The target is an anti-sigma factor antagonist from an Armatimonadota bacterium. The site is a largely helical surface with adjoining loops, where hydrophobic side chains lie beside polar and positively charged ones.

Target sequence: MNFSVETYRLENGMPVVKLGGEVDVYTTPKMKEQLASLIESGSQRIAVDLSEVNYFDSTALGALIGALRRVKEQEGSILVIGAQPRVRRVFEVTGLDGVFEMYESADQVSKL

The binder is a nanobody of 118 residues, numbered sequentially along the chain, and it starts as: QVQLQESGGGLVQAGGSLRLSCAASGSINDDAVMGWYRQAPGKEREFVAAIIDVILISYADSVKGRFTISRDNAKNTVYLQMNSLKPEDTAVYYCAVVLLGDLSQTYWGQGTQVTVSS

Predicted complex (target, then binder):
Amino acid sequence: MNFSVETYRLENGMPVVKLGGEVDVYTTPKMKEQLASLIESGSQRIAVDLSEVNYFDSTALGALIGALRRVKEQEGSILVIGAQPRVRRVFEVTGLDGVFEMYESADQVSKL
Amino acid sequence: QVQLQESGGGLVQAGGSLRLSCAASGSINDDAVMGWYRQAPGKEREFVAAIIDVILISYADSVKGRFTISRDNAKNTVYLQMNSLKPEDTAVYYCAVVLLGDLSQTYWGQGTQVTVSS
């Protein structure tokens, strides 16, 4: 599966960065760019949809941490949607599932 | 390669305090996650606390408000201040370092025993 990134908004107005394929050292800059754009335009709560991501390594996690730092300065958050078991384990072994709000689906986030 | 050495464990009465330290040898970048885990007899190892920096800190629900994690980057050392200790906090406490970036590796210490008597 080729890497993909798509940014859209839920009905509640929350922006979503949806990723597909592999998020690694070569593709992470594209994710960072979308997150930075949303943060610079004033978004404080941003969802990152990983439901179609089959590979997510420590480079990708580091980029999400950087984005989380930025939104936390404005009391914001990064919500993670649909992380598959292998990807979810990256968050769990680091304890970072406690700093990212984890959800199973975009439907859950749209009700916030 | 990172090696970790825990210290500060021991026997303490319920309601007491202990401070654990974990010194890391080797190069640790600013984005490394340092943390504490514990394993009681007959139970699986569980998460206690993790820190990247003063803003990005996570605690297990069972220790929030009682434990404080902190990090001294100049000494490559992570600390766990444990207050209001309970018998259920009795466990071997393990330090862990997770390196982020090009290499995704987790390093574990050998553990330090904490025993809380009632």
């Amino acid at each position: 599966m080729n890497f993909s990134v798509e940014t859209y908004r839920l009905e509640n107005g929350m922006p979503v960065v949806k990723l597909g394929g592999e998020v690694d050292v070569y593709t992470t800059p594209k994710m960072k760019e979308q997150l930075a754009s949303l943060i610079e335009s004033g978004s404080q709560r941003i969802a990152v949809d990983l439901s179609e991501v089959n590979y997510f390594d420590s480079t990708a996690l580091g980029a999400l941490i950087g984005a989380l730092r930025r939104v936390k300065e404005q009391e914001g958050s990064i919500l993670v949607i649909g992380a598959q078991p292998r990807v979810r384990r990256v968050f769990e072994v680091t304890g970072l599932d406690g700093v990212f709000e984890m959800y199973e689906s975009a439907d859950q986030v749209s009700k916030l | 390669q990172v090696q970790l050495q825990e210290s500060g464990g021991g026997l303490v009465q319920a309601g007491g305090s202990l401070r654990l330290s974990c010194a890391a040898s080797g190069s640790i970048n600013d984005d490394a996650v340092m943390g504490w885990y514990r394993q009681a007899p007959g139970k699986e190892r569980e998460f206690v606390a993790a820190i990247i920096d003063v803003i990005l800190i996570s605690y297990a629900d069972s220790v929030k408000g009682r434990f404080t994690i902190s990090r001294d980057n100049a000494k490559n050392t992570v600390y766990l201040q444990m207050n209001s200790l309970k018998p259920e906090d009795t466990a071997v406490y393990y330090c862990a370092v997770v390196l982020l970036g090009d290499l995704s590796q987790t390093y574990w210490g050998q553990g330090t025993q904490v025993t809380v008597s009632s």

All structures and binding outcomes here are computed by a model, and none is measured.

At the start, the binder's CDR1 and CDR2 loops form salt bridges with target Arg69, while CDR3 hydrogen-bonds to target Ser58 and Thr59. From the framework, Tyr37 hydrogen-bonds to the backbone of target Val93, and Phe47 rests on target Gly95. Both chains have a Ser58. Every swap is in the binder, and each candidate is built on and compared with the running best.

Q: What do Ile55Phe, Ser58Tyr, Leu103Ile and Ser104Gly do to recognition? In CDR2, Ile55 rests on target Lys72 and Ser58 hydrogen-bonds to the backbone of target Gly95. The CDR3 pair grazes target Ser58.

A: Predicted recognition suffers. No reliable pose emerges, so contacts cannot tell us which swap is responsible.

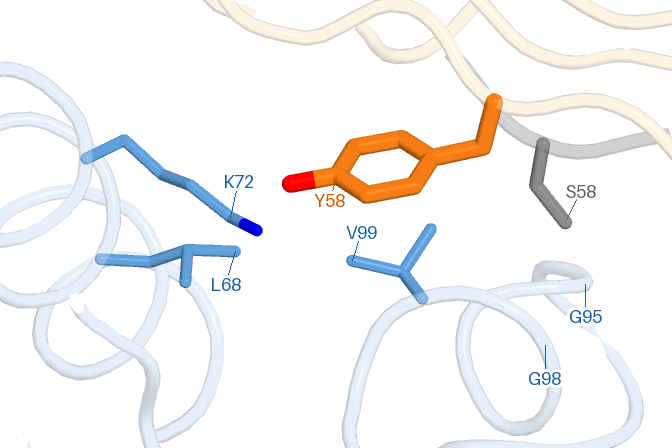
Ser58Tyr is shown with the old side chain gray, the new one orange, and target Leu68, Lys72, Gly95, Gly98 and Val99 blue. The close-ups each come from a single predicted structure, whose polar contacts are dashed; some don't hold up in repeat predictions, and the text doesn't count them.

Q: Keep, cut or indifferent on Leu100Phe? This CDR3 leucine lies against target Ser58.

A: Indifferent; predicted binding is about flat, and leucine stays. The ring reaches target Leu61, Gly62 and Ile65, but binder Gly101 loses a hydrogen bond to target Thr59, perhaps cancelling the gain.

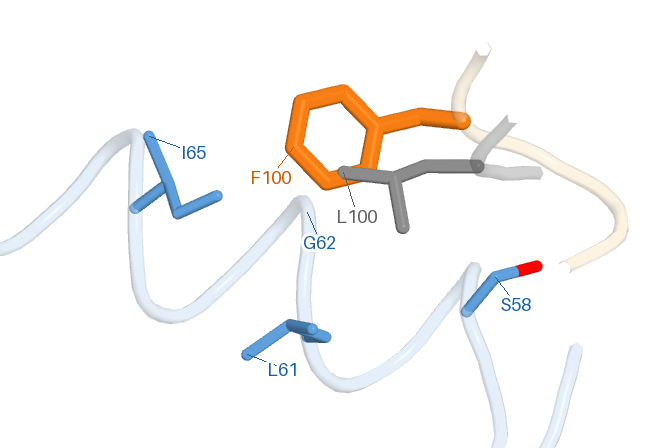
Leu100Phe appears beside target Ser58, Leu61, Gly62 and Ile65.

Q: How do Asp30Glu, Ile52Val and Asp102Pro change affinity? Asp30 in CDR1 grazes target Arg69, Ile52 in CDR2 contacts target Ile65 and Leu96, and Asp102 in CDR3 skims target Val25, Ser58 and Thr59.

A: They raise predicted affinity, giving a new running best. Pro102 settles against target Val25 and may stiffen its loop, though the credit cannot be divided. Glu30 still only grazes the arginine, Val52 retains just target Ile65, and binder Leu56 leaves target Arg69.

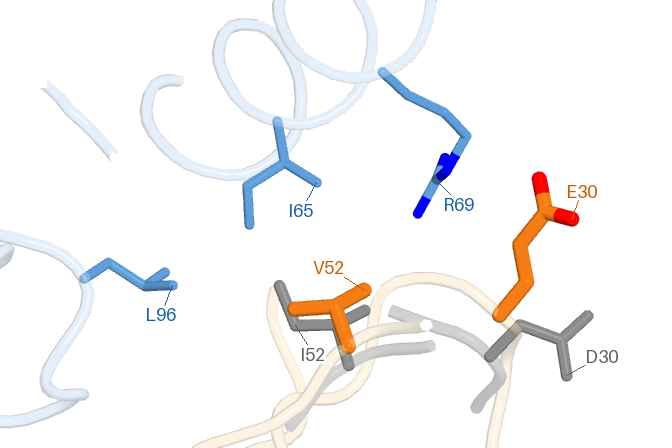
Ile52Val and Asp30Glu are drawn with target Ile65, Arg69 and Leu96.

Q: What happens to recognition with Ser104Asn, where the serine only brushes target Ser58?

A: Modelled recognition looks essentially the same, so serine stays. Asparagine presses against target Ser58 and hydrogen-bonds to it, but that bond may merely replace one to water.

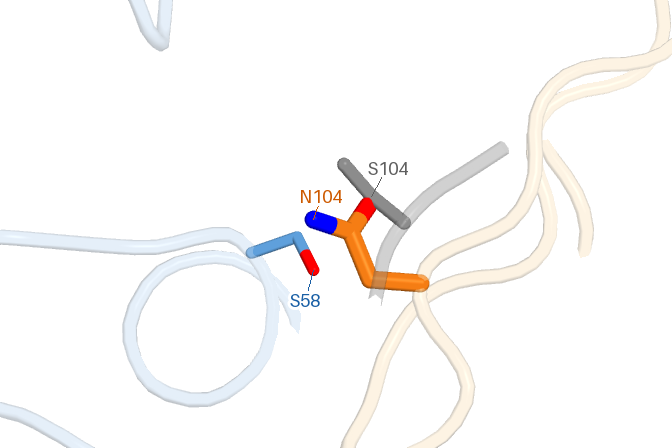
Ser104Asn is shown with target Ser58.

Q: What is your call on Ser58Gln, Val98Leu and Gly101His? Binder Ser58 bonds to target Gly95 and touches target Gly98. In CDR3, Val98 meets target Thr94, and the Gly101 backbone hydrogen-bonds to target Ser58 and Thr59.

A: Cut; predicted binding is far worse. All three add bulk, so crowding is plausible, but there is no dependable pose to check.

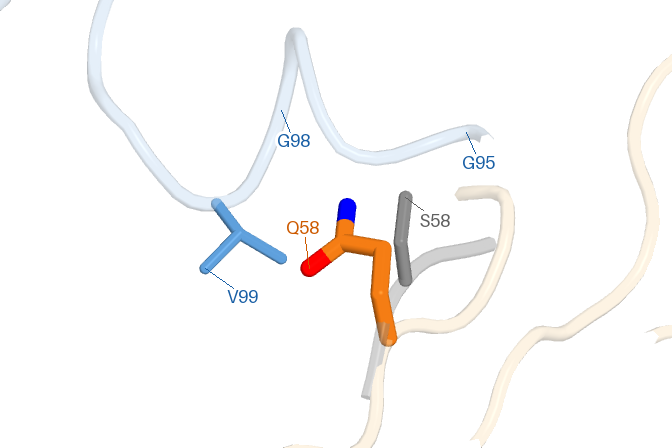
Ser58Gln appears with target Gly95, Gly98 and Val99.

Q: How does affinity respond to Glu30Asp, Gly101His and Ser104Asn? Glu30 and Ser104 lightly touch target Arg69 and Ser58 respectively, while Gly101 makes those backbone bonds.

A: Predicted affinity falls. His101 loses the bonds and binder Pro102 leaves target Val25, despite added contacts with target Ser58 and Arg69. Since Ser104Asn alone is neutral, suspicion leans toward the histidine.

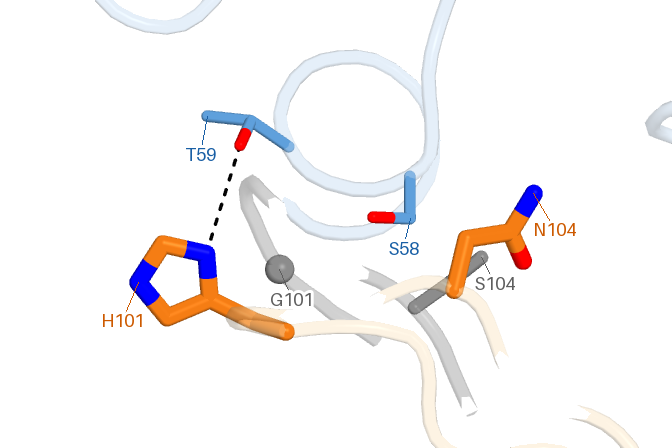
Gly101His and Ser104Asn are drawn beside target Ser58 and Thr59.

Q: Can you work out the effect on recognition of Gly101Tyr alone, replacing the glycine bonded to target Ser58 and Thr59?

A: Recognition suffers in the model. Tyrosine merely skims target Thr59, and both the backbone bonds and binder Pro102's contact with target Val25 disappear. The loop probably needs glycine's small size or flexibility to approach so closely.

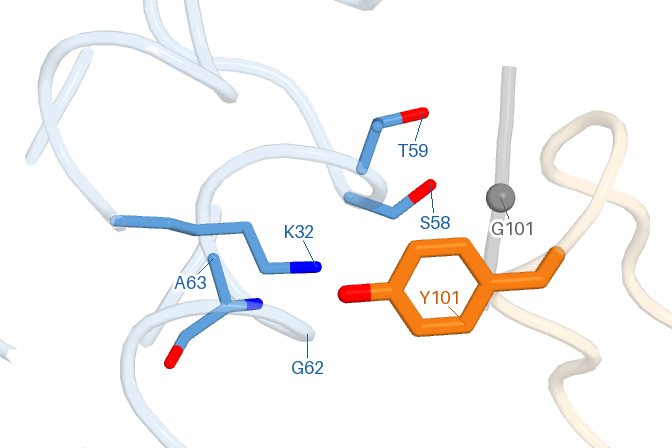
Gly101Tyr is shown among target Lys32, Ser58, Thr59, Gly62 and Ala63.

Q: Keep, cut or indifferent on Leu56Ile, where the CDR2 leucine leans on target Leu68?

A: Keep; predicted binding improves. Ile56 reaches target Leu68, Arg69 and Val99. Binder Glu30 also gains a salt bridge to target Arg69, and binder Leu100 meets target Leu61. The two side chains are the same size, so branching nearer the backbone apparently fits this patch better.

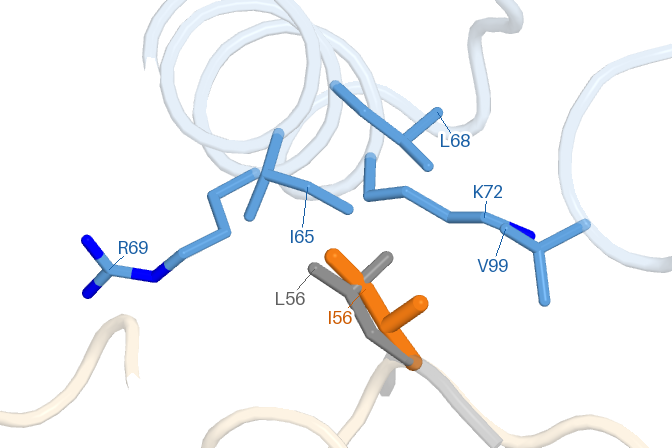
Leu56Ile appears with target Ile65, Leu68, Arg69, Lys72 and Val99.

Q: How do Val33Trp, Ile55Trp, Leu100Gln and Ser104His change affinity? Val33 in CDR1 grazes target Thr94 and Leu96, and Ile55 grazes target Arg69 and Lys72. Leu100 covers target Leu61 and Gly62, while Ser104 bonds to target Ser58.

A: Predicted affinity drops sharply, with no trustworthy pose. Two bulky tryptophans and a polar group facing a hydrophobic patch are possible causes.

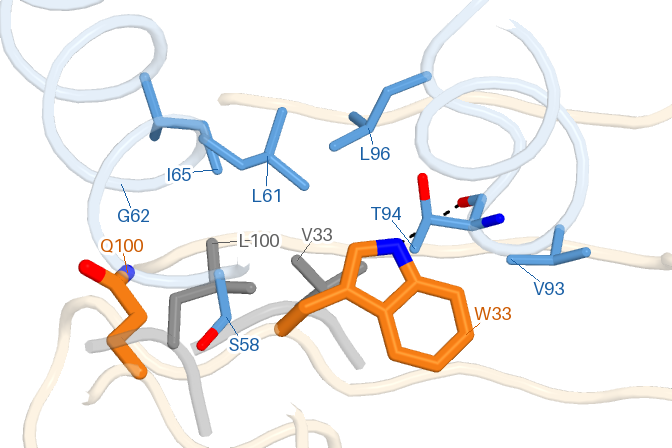
Leu100Gln and Val33Trp are drawn with target residues including Leu61, Gly62, Thr94 and Leu96.

Q: How does recognition fare with Ile55Pro, Leu100Val, Gly101Ile and Pro102Ala? In order, the old residues skim target Arg69 and Lys72, cover Leu61 and Gly62, bond to Ser58 and Thr59, and touch Val25.

A: Predicted recognition suffers badly. Val100 adds target Ile65, but positions 101 and 102 lose steady contact, and binder Glu30's salt bridge and Ser104's hydrogen bond vanish. Losing the glycine probably contributes.

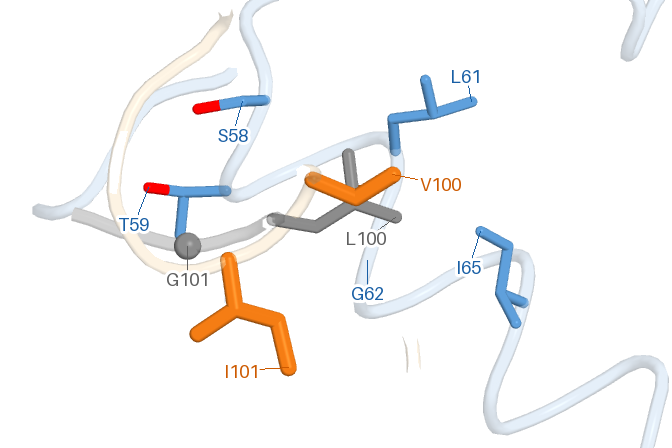
Leu100Val and Gly101Ile appear beside target Ser58, Thr59, Leu61, Gly62 and Ile65.

Q: What is your call on Val98Ser with Ser104Leu? Val98 rests on target Thr94, and Ser104 hydrogen-bonds to target Ser58.

A: Keep both; computed binding improves. Ser98 has no lasting contact, but Leu104 lies against target Thr94 and Ser58, bonding to the latter through its backbone. Binder Val33 and Ile56 gain target Leu96 and Ile65 respectively, and Gly101 adds a backbone bond to target Thr59. Leucine may be taking over the valine's role, although neither swap is tested alone.

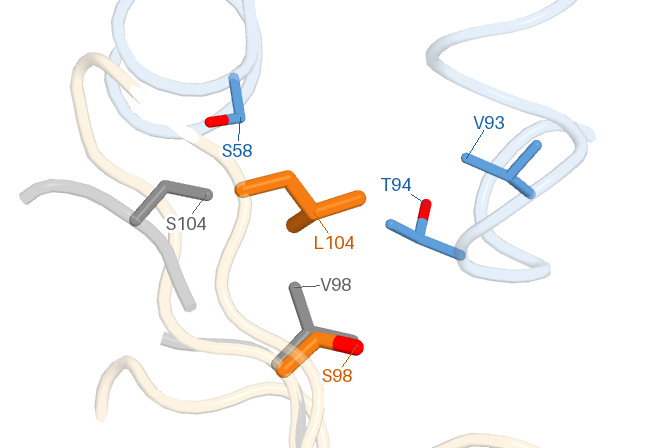
Ser104Leu and Val98Ser are shown with target Ser58, Val93 and Thr94.

Q: What do Asp53Glu and Ser58Tyr do to affinity? In CDR2, Asp53 forms a salt bridge with target Arg69, and Ser58 bonds to target Gly95.

A: They lower predicted affinity greatly. Glu53 preserves the bridge and Tyr58 lies on target Gly98 and Val99, but the bonds to the target backbone at Gly95 and Val93 go, as does some CDR3 packing. The large ring may displace the nearby framework.

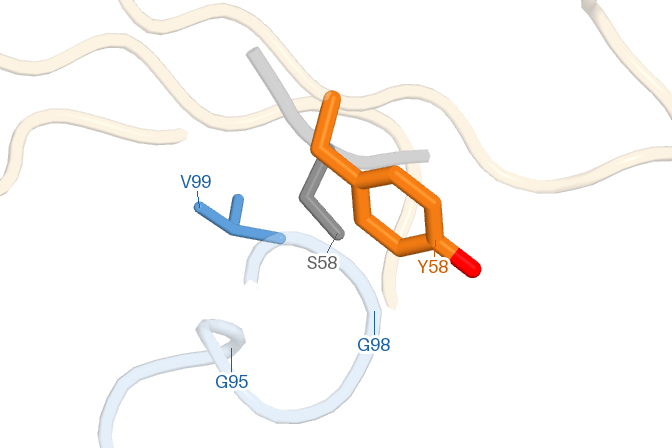
Ser58Tyr is drawn beside target Gly95, Gly98 and Val99.

Q: How do Asp31Asn, Asp53Gly, Leu100Phe and Thr106Ile affect recognition? Both aspartates, in CDR1 and CDR2, form salt bridges with target Arg69. Leu100 contacts target Ser58, Leu61 and Gly62, while Thr106 in CDR3 has no stable partner.

A: Predicted recognition improves, and all four carry forward. Phe100 spans target Leu61, Gly62, Ile65, Thr94 and Leu96. Asn31 touches target Ile65 and hydrogen-bonds to target Arg69 and the Gly62 backbone. Gly53 makes no steady contact, and Ile106 brushes target Val93. Broader packing and new hydrogen bonds seem to outweigh the lost bridges. Leu100Phe alone is neutral in the starting design, so any benefit may depend on its surroundings.

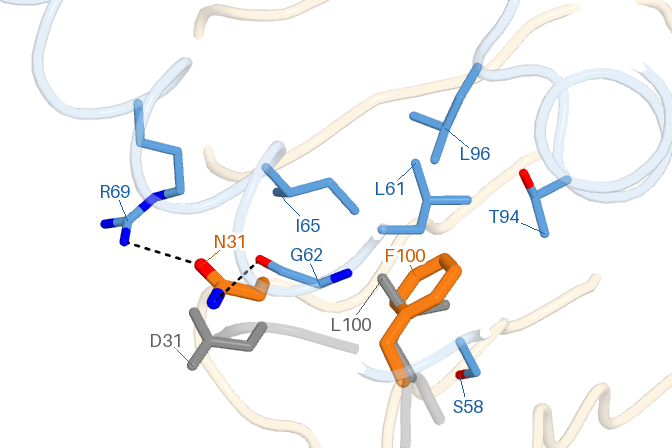
Leu100Phe and Asp31Asn appear with target residues including Leu61, Gly62, Ile65, Arg69 and Leu96.

Q: Keep, cut or indifferent on Ala50Thr with Leu104Ser? Ala50 in CDR2 grazes target Gly95, and Leu104 rests on target Thr94.

A: Cut; predicted binding worsens greatly. Thr50 bonds to the backbone of target Thr94 and Ser104 to target Ser58, yet binder Asn31 and Gly101 lose their bonds to the target backbone. The new bonds probably cannot repay those losses and the missing leucine packing.

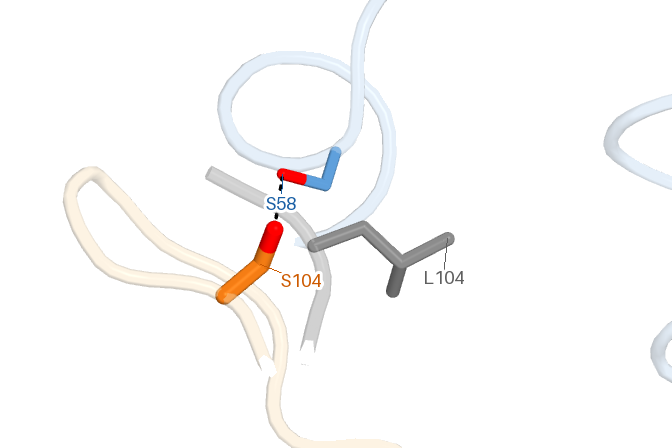
Leu104Ser is shown near target Ser58, with the old binder laid onto the new pose.

Q: How does affinity change with Asn31Asp, Ile56Trp, Ser58Val and Pro102Leu? Asn31 engages target Gly62, Ile65 and Arg69, and Ile56 contacts target Leu68, Arg69, Lys72 and Val99. Binder Ser58 touches target Gly98, while Pro102 skims target Asp57, Ser58 and Thr59.

A: Expected affinity falls steeply. Tryptophan may overfill the isoleucine's space, but without a credible pose that remains a guess.

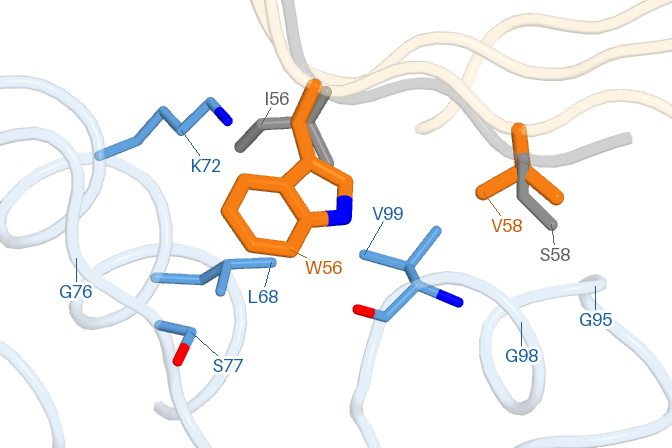
Ile56Trp and Ser58Val are drawn with target residues including Leu68, Lys72, Gly98 and Val99.

Q: What does Gln105Arg mean for recognition, given that this CDR3 glutamine has no steady hold on the target?

A: Predicted recognition is essentially unchanged, and glutamine stays. Arginine finds no partner either, which likely explains why the added charge matters little.

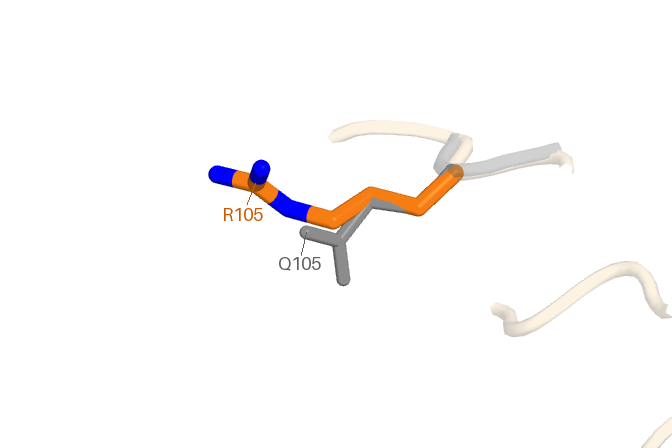
Gln105Arg is shown with no target residue close enough to draw.

Q: What is your call on Ile57Ala, Ser58Asp and Phe100Ile? In CDR2, Ile57 brushes target Val99 and Ser58 touches target Gly98. Phe100 covers the patch around target Leu61 and Leu96.

A: Cut; modelled binding is much worse. Asp58 adds target Val99, but Ile100 misses target Gly62 and Leu96. Binder Tyr37 and Phe47 lose their holds on target Val93 and Gly95, and Gly101 loses a bond to target Thr59. Removing the ring and placing a charge by a nonpolar surface could both contribute.

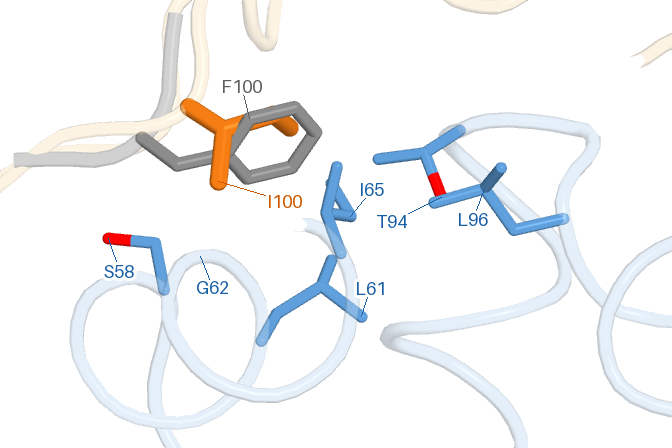
Phe100Ile appears among target Ser58, Leu61, Gly62, Ile65, Thr94 and Leu96.

Q: How does Leu103Val change affinity, where the leucine just grazes target Ser58?

A: Predicted affinity hardly moves, so leucine remains. Valine makes the same glancing contact, suggesting a peripheral position.

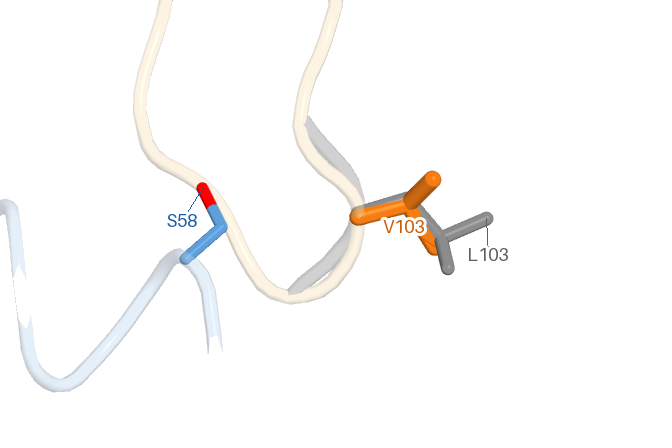
Leu103Val is drawn beside target Ser58.

Q: What effect does Glu30Asp have on recognition? The glutamate lies against target Arg69 and forms a salt bridge with it.

A: Computed recognition looks about the same, and glutamate stays. The shorter aspartate retains the contact but loses the bridge, so that bridge probably contributes little.

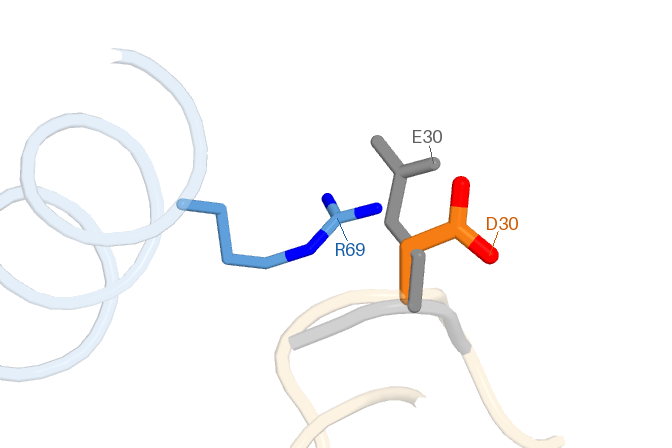
Glu30Asp is shown with target Arg69.

The overall best carries Asp30Glu, Asp31Asn, Ile52Val, Asp53Gly, Leu56Ile, Val98Ser, Leu100Phe, Asp102Pro, Ser104Leu and Thr106Ile. It is predicted to bind far better than the start, with a confidently modelled interface.

Final sequence: QVQLQESGGGLVQAGGSLRLSCAASGSINENAVMGWYRQAPGKEREFVAAIVGVIIISYADSVKGRFTISRDNAKNTVYLQMNSLKPEDTAVYYCAVSLFGPLLQIYWGQGTQVTVSS

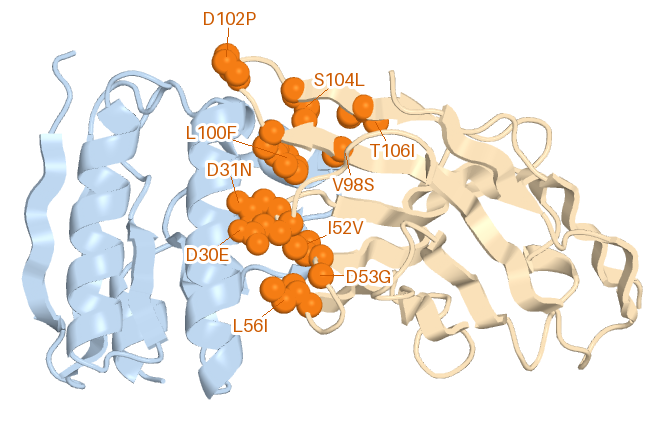
The whole final complex shows the target in pale blue and the binder in pale orange, with side chains that differ from the start as orange spheres.

So what does this target want? The predictions favor well-fitted hydrophobic side chains. The clearest case is binder Ile56, against target Leu68, Arg69, Lys72 and Val99. Binder Phe100, over target Leu61, Ile65 and Leu96, and binder Leu104, on target Thr94, are supported only as parts of combined swaps.

They also favor hydrogen bonds involving backbone: from binder Gly101 to target Ser58 and Thr59, from binder Asn31 to target Gly62, and from binder Tyr37 to target Val93, with framework Phe47 on target Gly95 nearby. Target Arg69 stays engaged, but individual salt bridges to it appear dispensable, and the swaps tried alone at binder positions 103 and 105 matter little.

The predictions argue against a bulky replacement for binder Gly101. They also favor leaving a small serine at binder position 58, since every candidate that replaces it fares worse, although always in the company of other swaps. The same qualified caution applies to tryptophan at binder positions 33, 55 and 56.